# Substitutions in a minibinder directed at UPF0102 protein AVW16_08550

The target is AVW16_08550, a UPF0102 family protein from bacteria of the order Neisseriales.

Target sequence: MKANARGRPYEDAAVALLTRAGLTLCARNWHCRGGEIDLVMRDGATWVFVEVRQRRSAAFGGALESINESKCRKLRHAAAVFLMDHGIDAPCRIDAVLFEGDAPPKWLKNIVA

The starting minibinder, 78 residues long: METRRQFFIRLARMLGFMGPGGSDEEYEEFVRRNWRRIEERIEREIREGGRPYDRDLIIEVFTDVYFEELAEELAAEQ

The site centers on a target helix that carries R73 and R76 toward one end and L83, M84 and D85 toward the other. Flanking it are a target loop containing R33 and another that runs through A90 and P91 into a strand at C92. The binder's first helix initially offers mostly nonpolar contacts, while its third helix mixes packing with salt bridges.

All structures and outcomes here are computed rather than measured, and real binding may differ. Each round alters the binder and compares it with the baseline, the best design up to that point.

## Round 1: D56E

The D56E variant is predicted to lose binding strength against the baseline. Binder D56, in the third helix, rests against target R33. Glutamate keeps the charge and adds one methylene, but the variant cannot be placed reliably on the target, so no contacts explain the loss. The starting design stays.

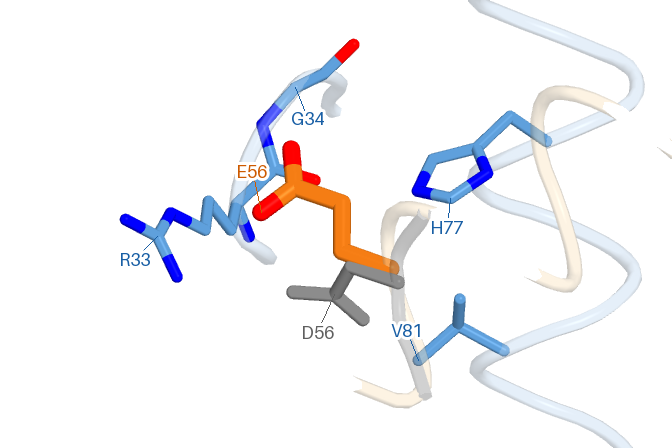
D56E overlaid on the earlier pose, with the old side chain in gray, the new one in orange and target R33, G34, H77 and V81 in blue. The close-ups each come from a single predicted structure, whose polar contacts are dashed; some don't hold up in repeat predictions, and the text doesn't count them.

## Round 2: F17R and G22L

Carrying F17R and G22L, the binder forms a far stronger predicted interaction than the baseline does. In the first helix, F17 lies against target A90 and P91. Arginine preserves that packing and adds a salt bridge to target D89, while its backbone hydrogen-bonds to that of target C92. Elsewhere, binder E60 pairs with target R73, and binder F67 reaches target A113.

Loop position 22 makes no lasting target contact as either glycine or leucine. Arginine is thus the likelier contributor, although an effect of leucine on the loop cannot be excluded. Both substitutions enter the baseline.

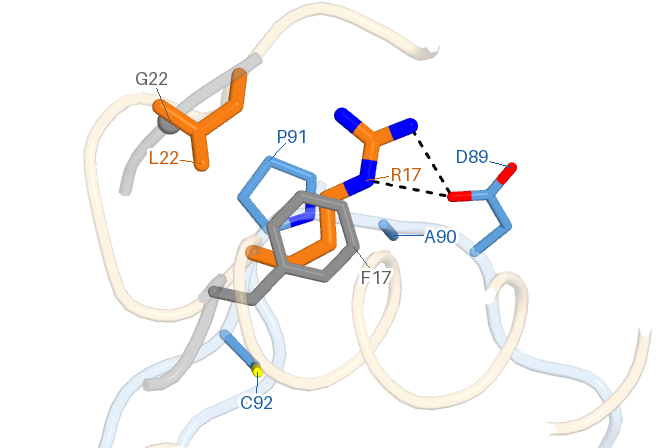
F17R and G22L, shown with target D89, A90, P91 and C92.

## Round 3: M18L

The change is M18L, and the modelled hold on the target becomes looser. Binder M18, in the first helix, touches target C92. Leucine also reaches target F49, A79 and I94, but neighboring binder R17 loses its packing against target P91 and its backbone bond to C92. The branched side chain may gain its contacts at its neighbor's expense. Methionine is retained.

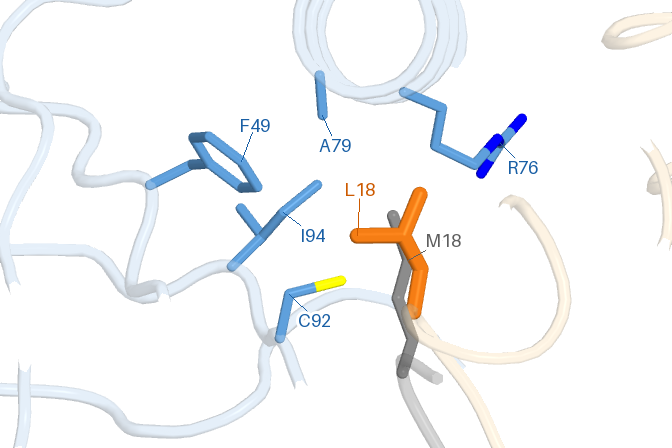
M18L, shown with target F49, R76, A79, C92 and I94.

## Round 4: R13Y

Taken on its own, R13Y appears to disfavor predicted binding strongly. Binder R13, one helical turn from R17, also forms a salt bridge with target D89. Tyrosine cannot supply that charge, a plausible cause of the loss, though the variant has no dependable pose in which to check it. R13 stays.

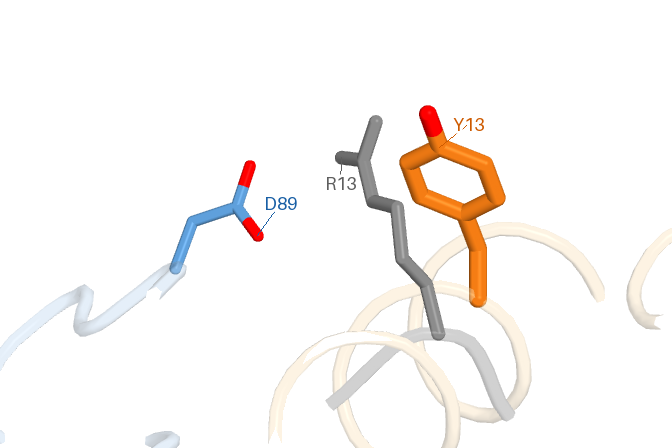
R13Y overlaid on the earlier pose, with target D89.

## Round 5: M14L

Given M14L, binding is expected to be essentially unaltered. Methionine and leucine at this first-helix position both pack against target L83 and M84, suggesting that either satisfies this nonpolar patch. The baseline keeps methionine.

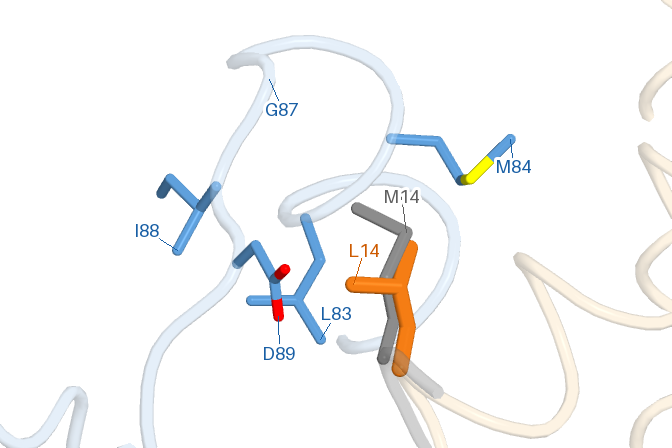
M14L, shown with target L83, M84 and G87 to D89.

## Round 6: R55F

The computed interaction of the R55F variant loses much of the baseline's strength. Binder R55, early in the third helix, forms a salt bridge with target D85. Phenylalanine finds no steady partner, so the substitution apparently gives up a charge pair for nothing in return. Binder F67 also parts from target A113. The variant is set aside.

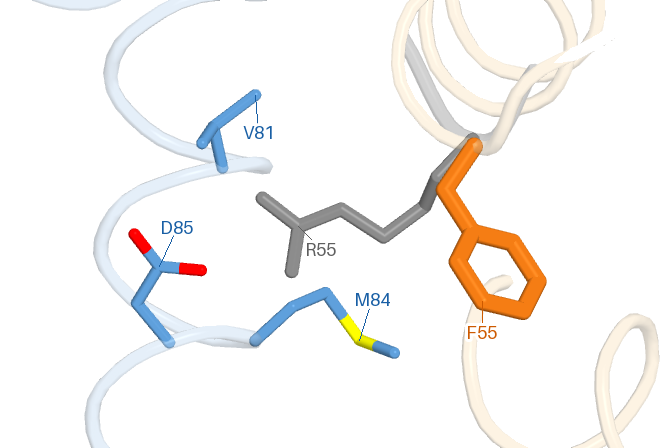
R55F, shown with target V81, M84 and D85.

## Round 7: M18G

With M18G, the binder is predicted to interact far more weakly than the baseline. Glycine removes the side chain that meets target C92, and it generally destabilizes helices. Either effect could matter, but the variant's placement is too uncertain to distinguish them. M18 remains.

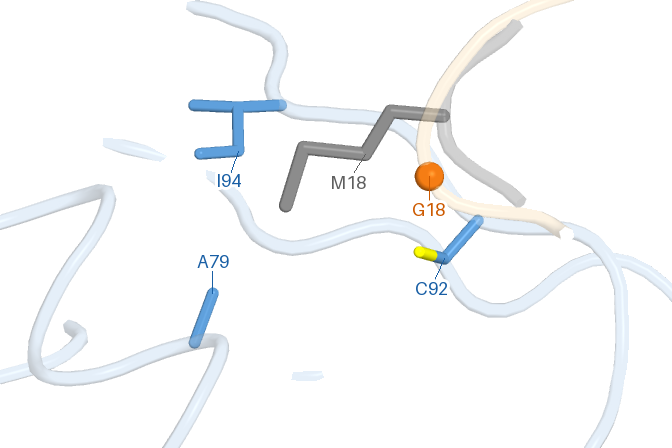
M18G overlaid on the earlier pose, with target A79, C92 and I94.

## Round 8: M14R and R17F

Here the changes are M14R and R17F, and the predicted hold is much looser. The first puts a charge where methionine meets nonpolar target L83 and M84. The second restores the original phenylalanine, which cannot form a salt bridge with target D89. Both are plausible liabilities, but no reliable pose emerges and their effects cannot be separated. Neither is kept.

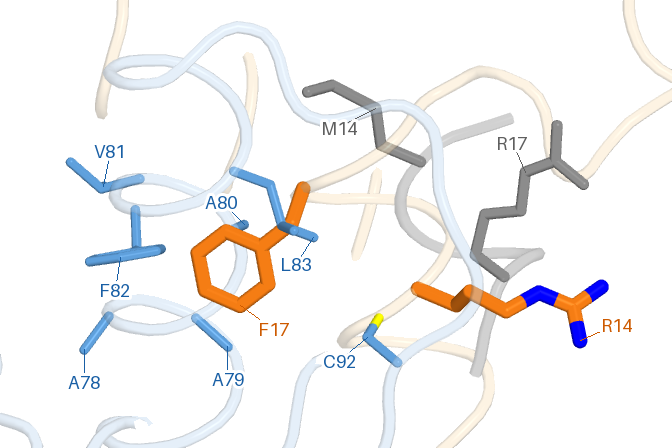
M14R and R17F overlaid on the earlier pose, with target A78 to L83 and C92.

## Round 9: R17D

By itself, R17D appears to work heavily against binding in the model. Binder R17 pairs with target D89 and lies along target A90 and P91. Aspartate is much shorter and would bring a like charge toward D89. Repulsion and lost packing are reasonable inferences, although the variant yields no trustworthy bound arrangement. Arginine stays.

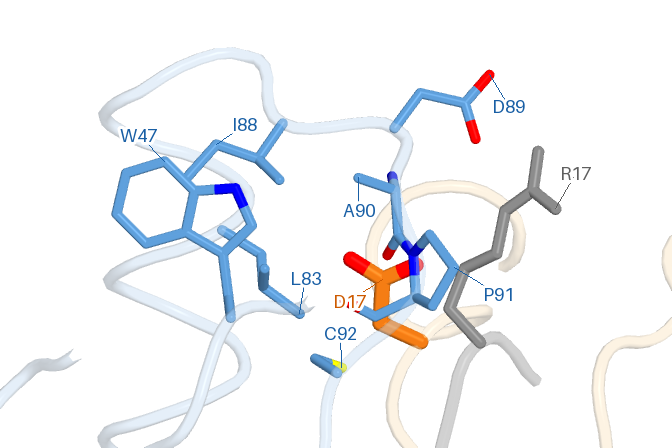
R17D overlaid on the earlier pose, with target residues including D89, A90, P91 and C92.

## Round 10: M14V

Given M14V, the model expects improved binding. Valine touches target L83 and M84 just as methionine does, and the gains lie elsewhere: binder R17 and D56 form hydrogen bonds to the backbones of target D89 and R33, respectively. Binder F67 loses its contact with target A113.

Since leucine makes little difference here, valine's smaller size may be what lets the surrounding polar groups settle into place. M14V joins the baseline.

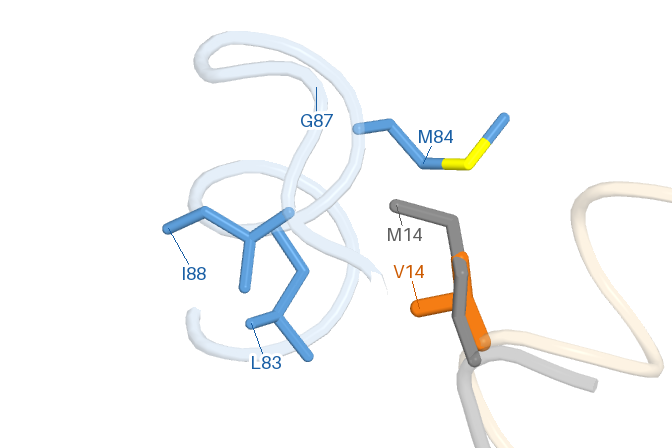
M14V, shown with target L83, M84, G87 and I88.

## Round 11: T63I

The T63I variant falls far below the baseline in predicted binding strength. In the third helix, T63 rests against target R76, whereas isoleucine meets target H77. The first helix gains contacts with target R76 and A80, but both hydrogen bonds acquired with M14V disappear, as does the contact of binder R17 with target P91. The larger side chain seems to shift the whole binder. Threonine is retained.

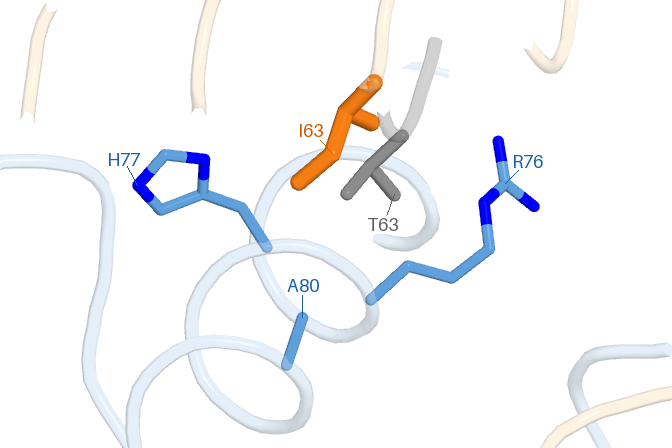
T63I, shown with target R76, H77 and A80.

## Round 12: L15I and D64E

Carrying L15I and D64E, the binder forms a weaker modelled interaction than the baseline. Position 15 in the first helix only grazes target A80 with either side chain. In the third helix, D64 has a salt bridge with target R73, which glutamate loses while remaining in contact.

Binder R17 and D56 also lose their hydrogen bonds to the target backbone, and binder R51 approaches the like charge of target R33. Neither substitution can be blamed alone, and both are dropped.

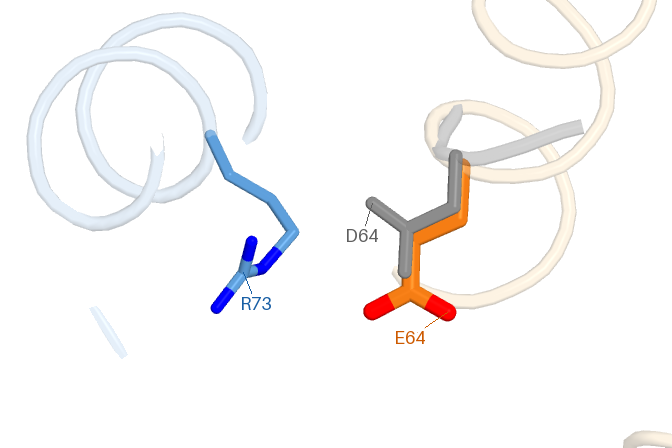
D64E, shown with target R73.

## Round 13: R55L and D56W

The substitutions are R55L and D56W, and the computed hold loosens greatly. Leucine exchanges the salt bridge with target D85 for contact with target V81. Tryptophan spreads across target C32, G34, G35, K74, H77, A78 and V81, but lacks aspartate's hydrogen bond to the backbone of target R33.

Binder R17 also loses its bonds to the target backbone, and binder T63 leaves target R76. Broader packing apparently fails to repay these losses, and the pair is discarded.

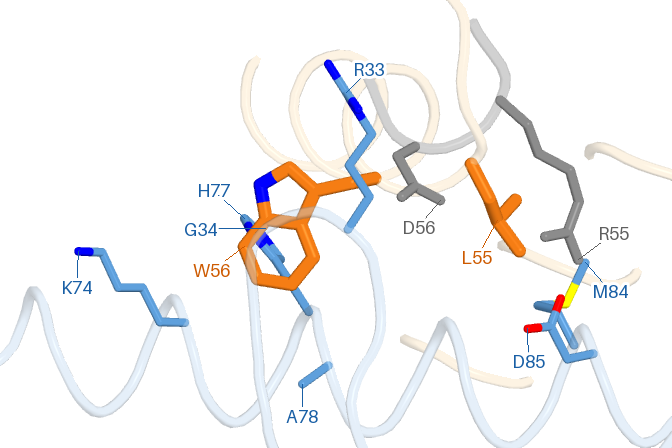
R55L and D56W, shown with target R33, G34, K74, H77, A78, M84 and D85.

## Round 14: R10S

Taken alone, R10S appears highly unfavorable to predicted binding. Binder R10, in the first helix, lies against target M84, a reminder that arginine offers packing surface as well as charge. Serine makes no lasting contact, and the hydrogen bonds to the backbones of target D89 and R33 vanish. The long side chain may help steady the binder's position. It is retained.

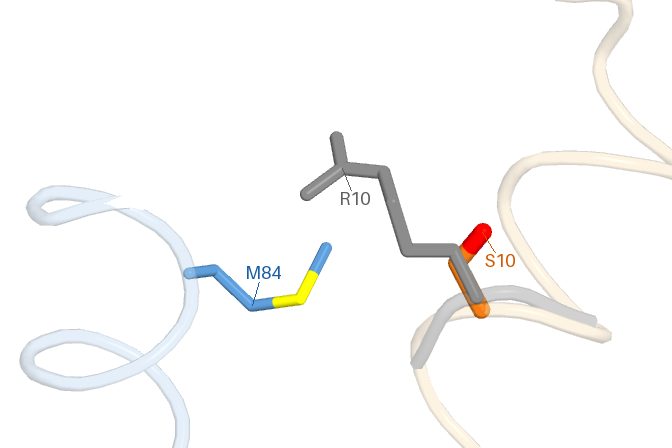
R10S, shown with target M84.

## Round 15: F67E

With F67E, the model expects greatly diminished binding. Binder F67, in the third helix, packs against target R76, while glutamate forms salt bridges with both target R73 and R76. The first helix gains some packing, but binder R17 loses contact with target P91 and its bonds to the backbones of target D89 and C92.

Exposed salt bridges compete with water, and these may be worth less than the aromatic contact and distant bonds they displace. F67 stays.

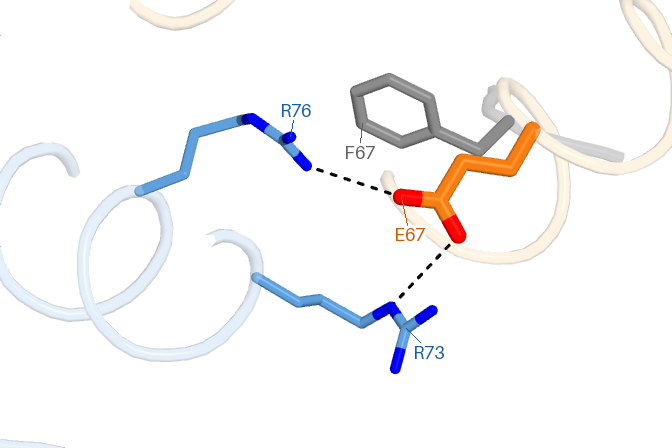
F67E with the earlier binder overlaid on the new pose, beside target R73 and R76.

## Round 16: D56E

The predicted interaction of the D56E variant gains strength over the baseline. Aspartate touches target R33 and hydrogen-bonds to its backbone. Glutamate keeps both contacts, adds hydrogen bonds to target H77 and the backbone of target G34, and packs against target C32, H77 and V81. Its extra methylene apparently lets it span loop and helix.

The same substitution is unfavorable in round 1, before F17R, G22L and M14V are present. Its reach may be useful only once the rest of the binder is suitably seated. D56E is carried forward.

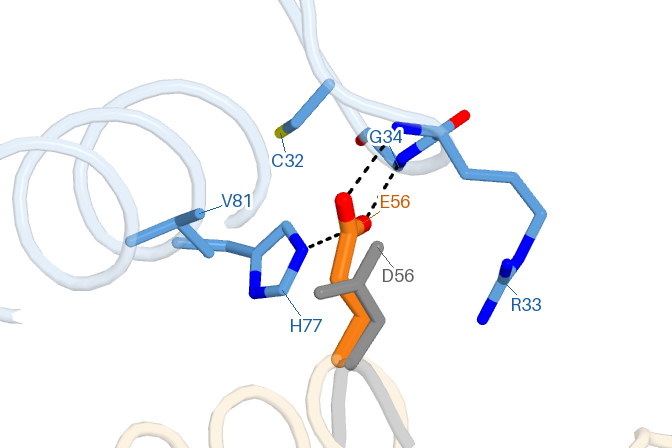
D56E, shown with target C32, R33, G34, H77 and V81.

## Round 17: D54E

Carrying D54E, the binder roughly matches the baseline in expected binding strength. Both acids form a salt bridge from this loop position to target R33, so charge seems to matter more than length. Binder E56 loses its hydrogen bond to target H77 without evident cost. The baseline keeps aspartate.

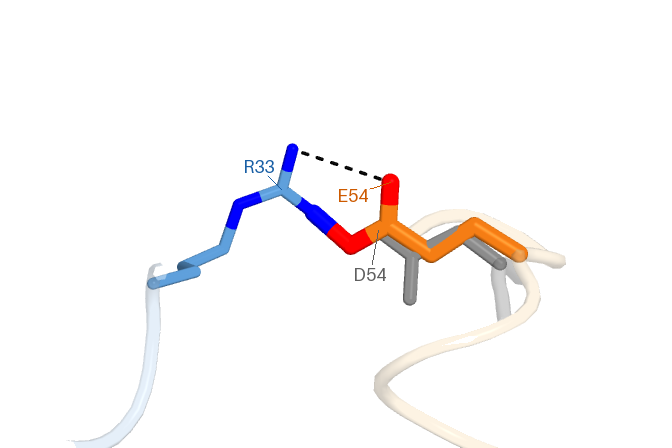
D54E, shown with target R33.

## The design carrying M14V, F17R, G22L and D56E

The best design overall is the baseline established in round 16. It is predicted to bind far better than the starting design, and its interface is modelled with confidence.

Final sequence: METRRQFFIRLARVLGRMGPGLSDEEYEEFVRRNWRRIEERIEREIREGGRPYDRELIIEVFTDVYFEELAEELAAEQ

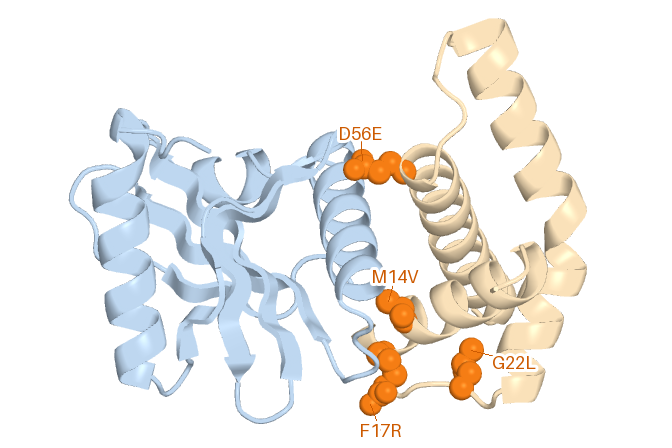
The whole final complex, with the target in pale blue, the binder in pale orange and the side chains that differ from the start as orange spheres.

## What this target asks of a binder

On the binder's first helix, the predictions favor packing around target M84 by F7, R10 and L11, with a compact nonpolar residue at position 14 also meeting target L83. They favor arginines at positions 13 and 17 opposite target D89, and methionine over leucine or glycine at position 18. Binder L22 accompanies R17, but its own contribution is unknown.

In and beside the third helix, they favor an acid at position 54 for target R33 and arginine at 55 for target D85. With the other retained substitutions present, glutamate at 56 links the target's R33 loop to its helix. Binder I59, E60 and D64 lie along that helix, while threonine at 63 and phenylalanine at 67 suit target R76.

The predictions argue against removing the positive partners of target D85 and D89, or trimming binder positions 10 and 18 to very small residues. They also disfavor added packing or new salt bridges that come at the cost of the hydrogen bonds from binder positions 17 and 56 to the target backbone.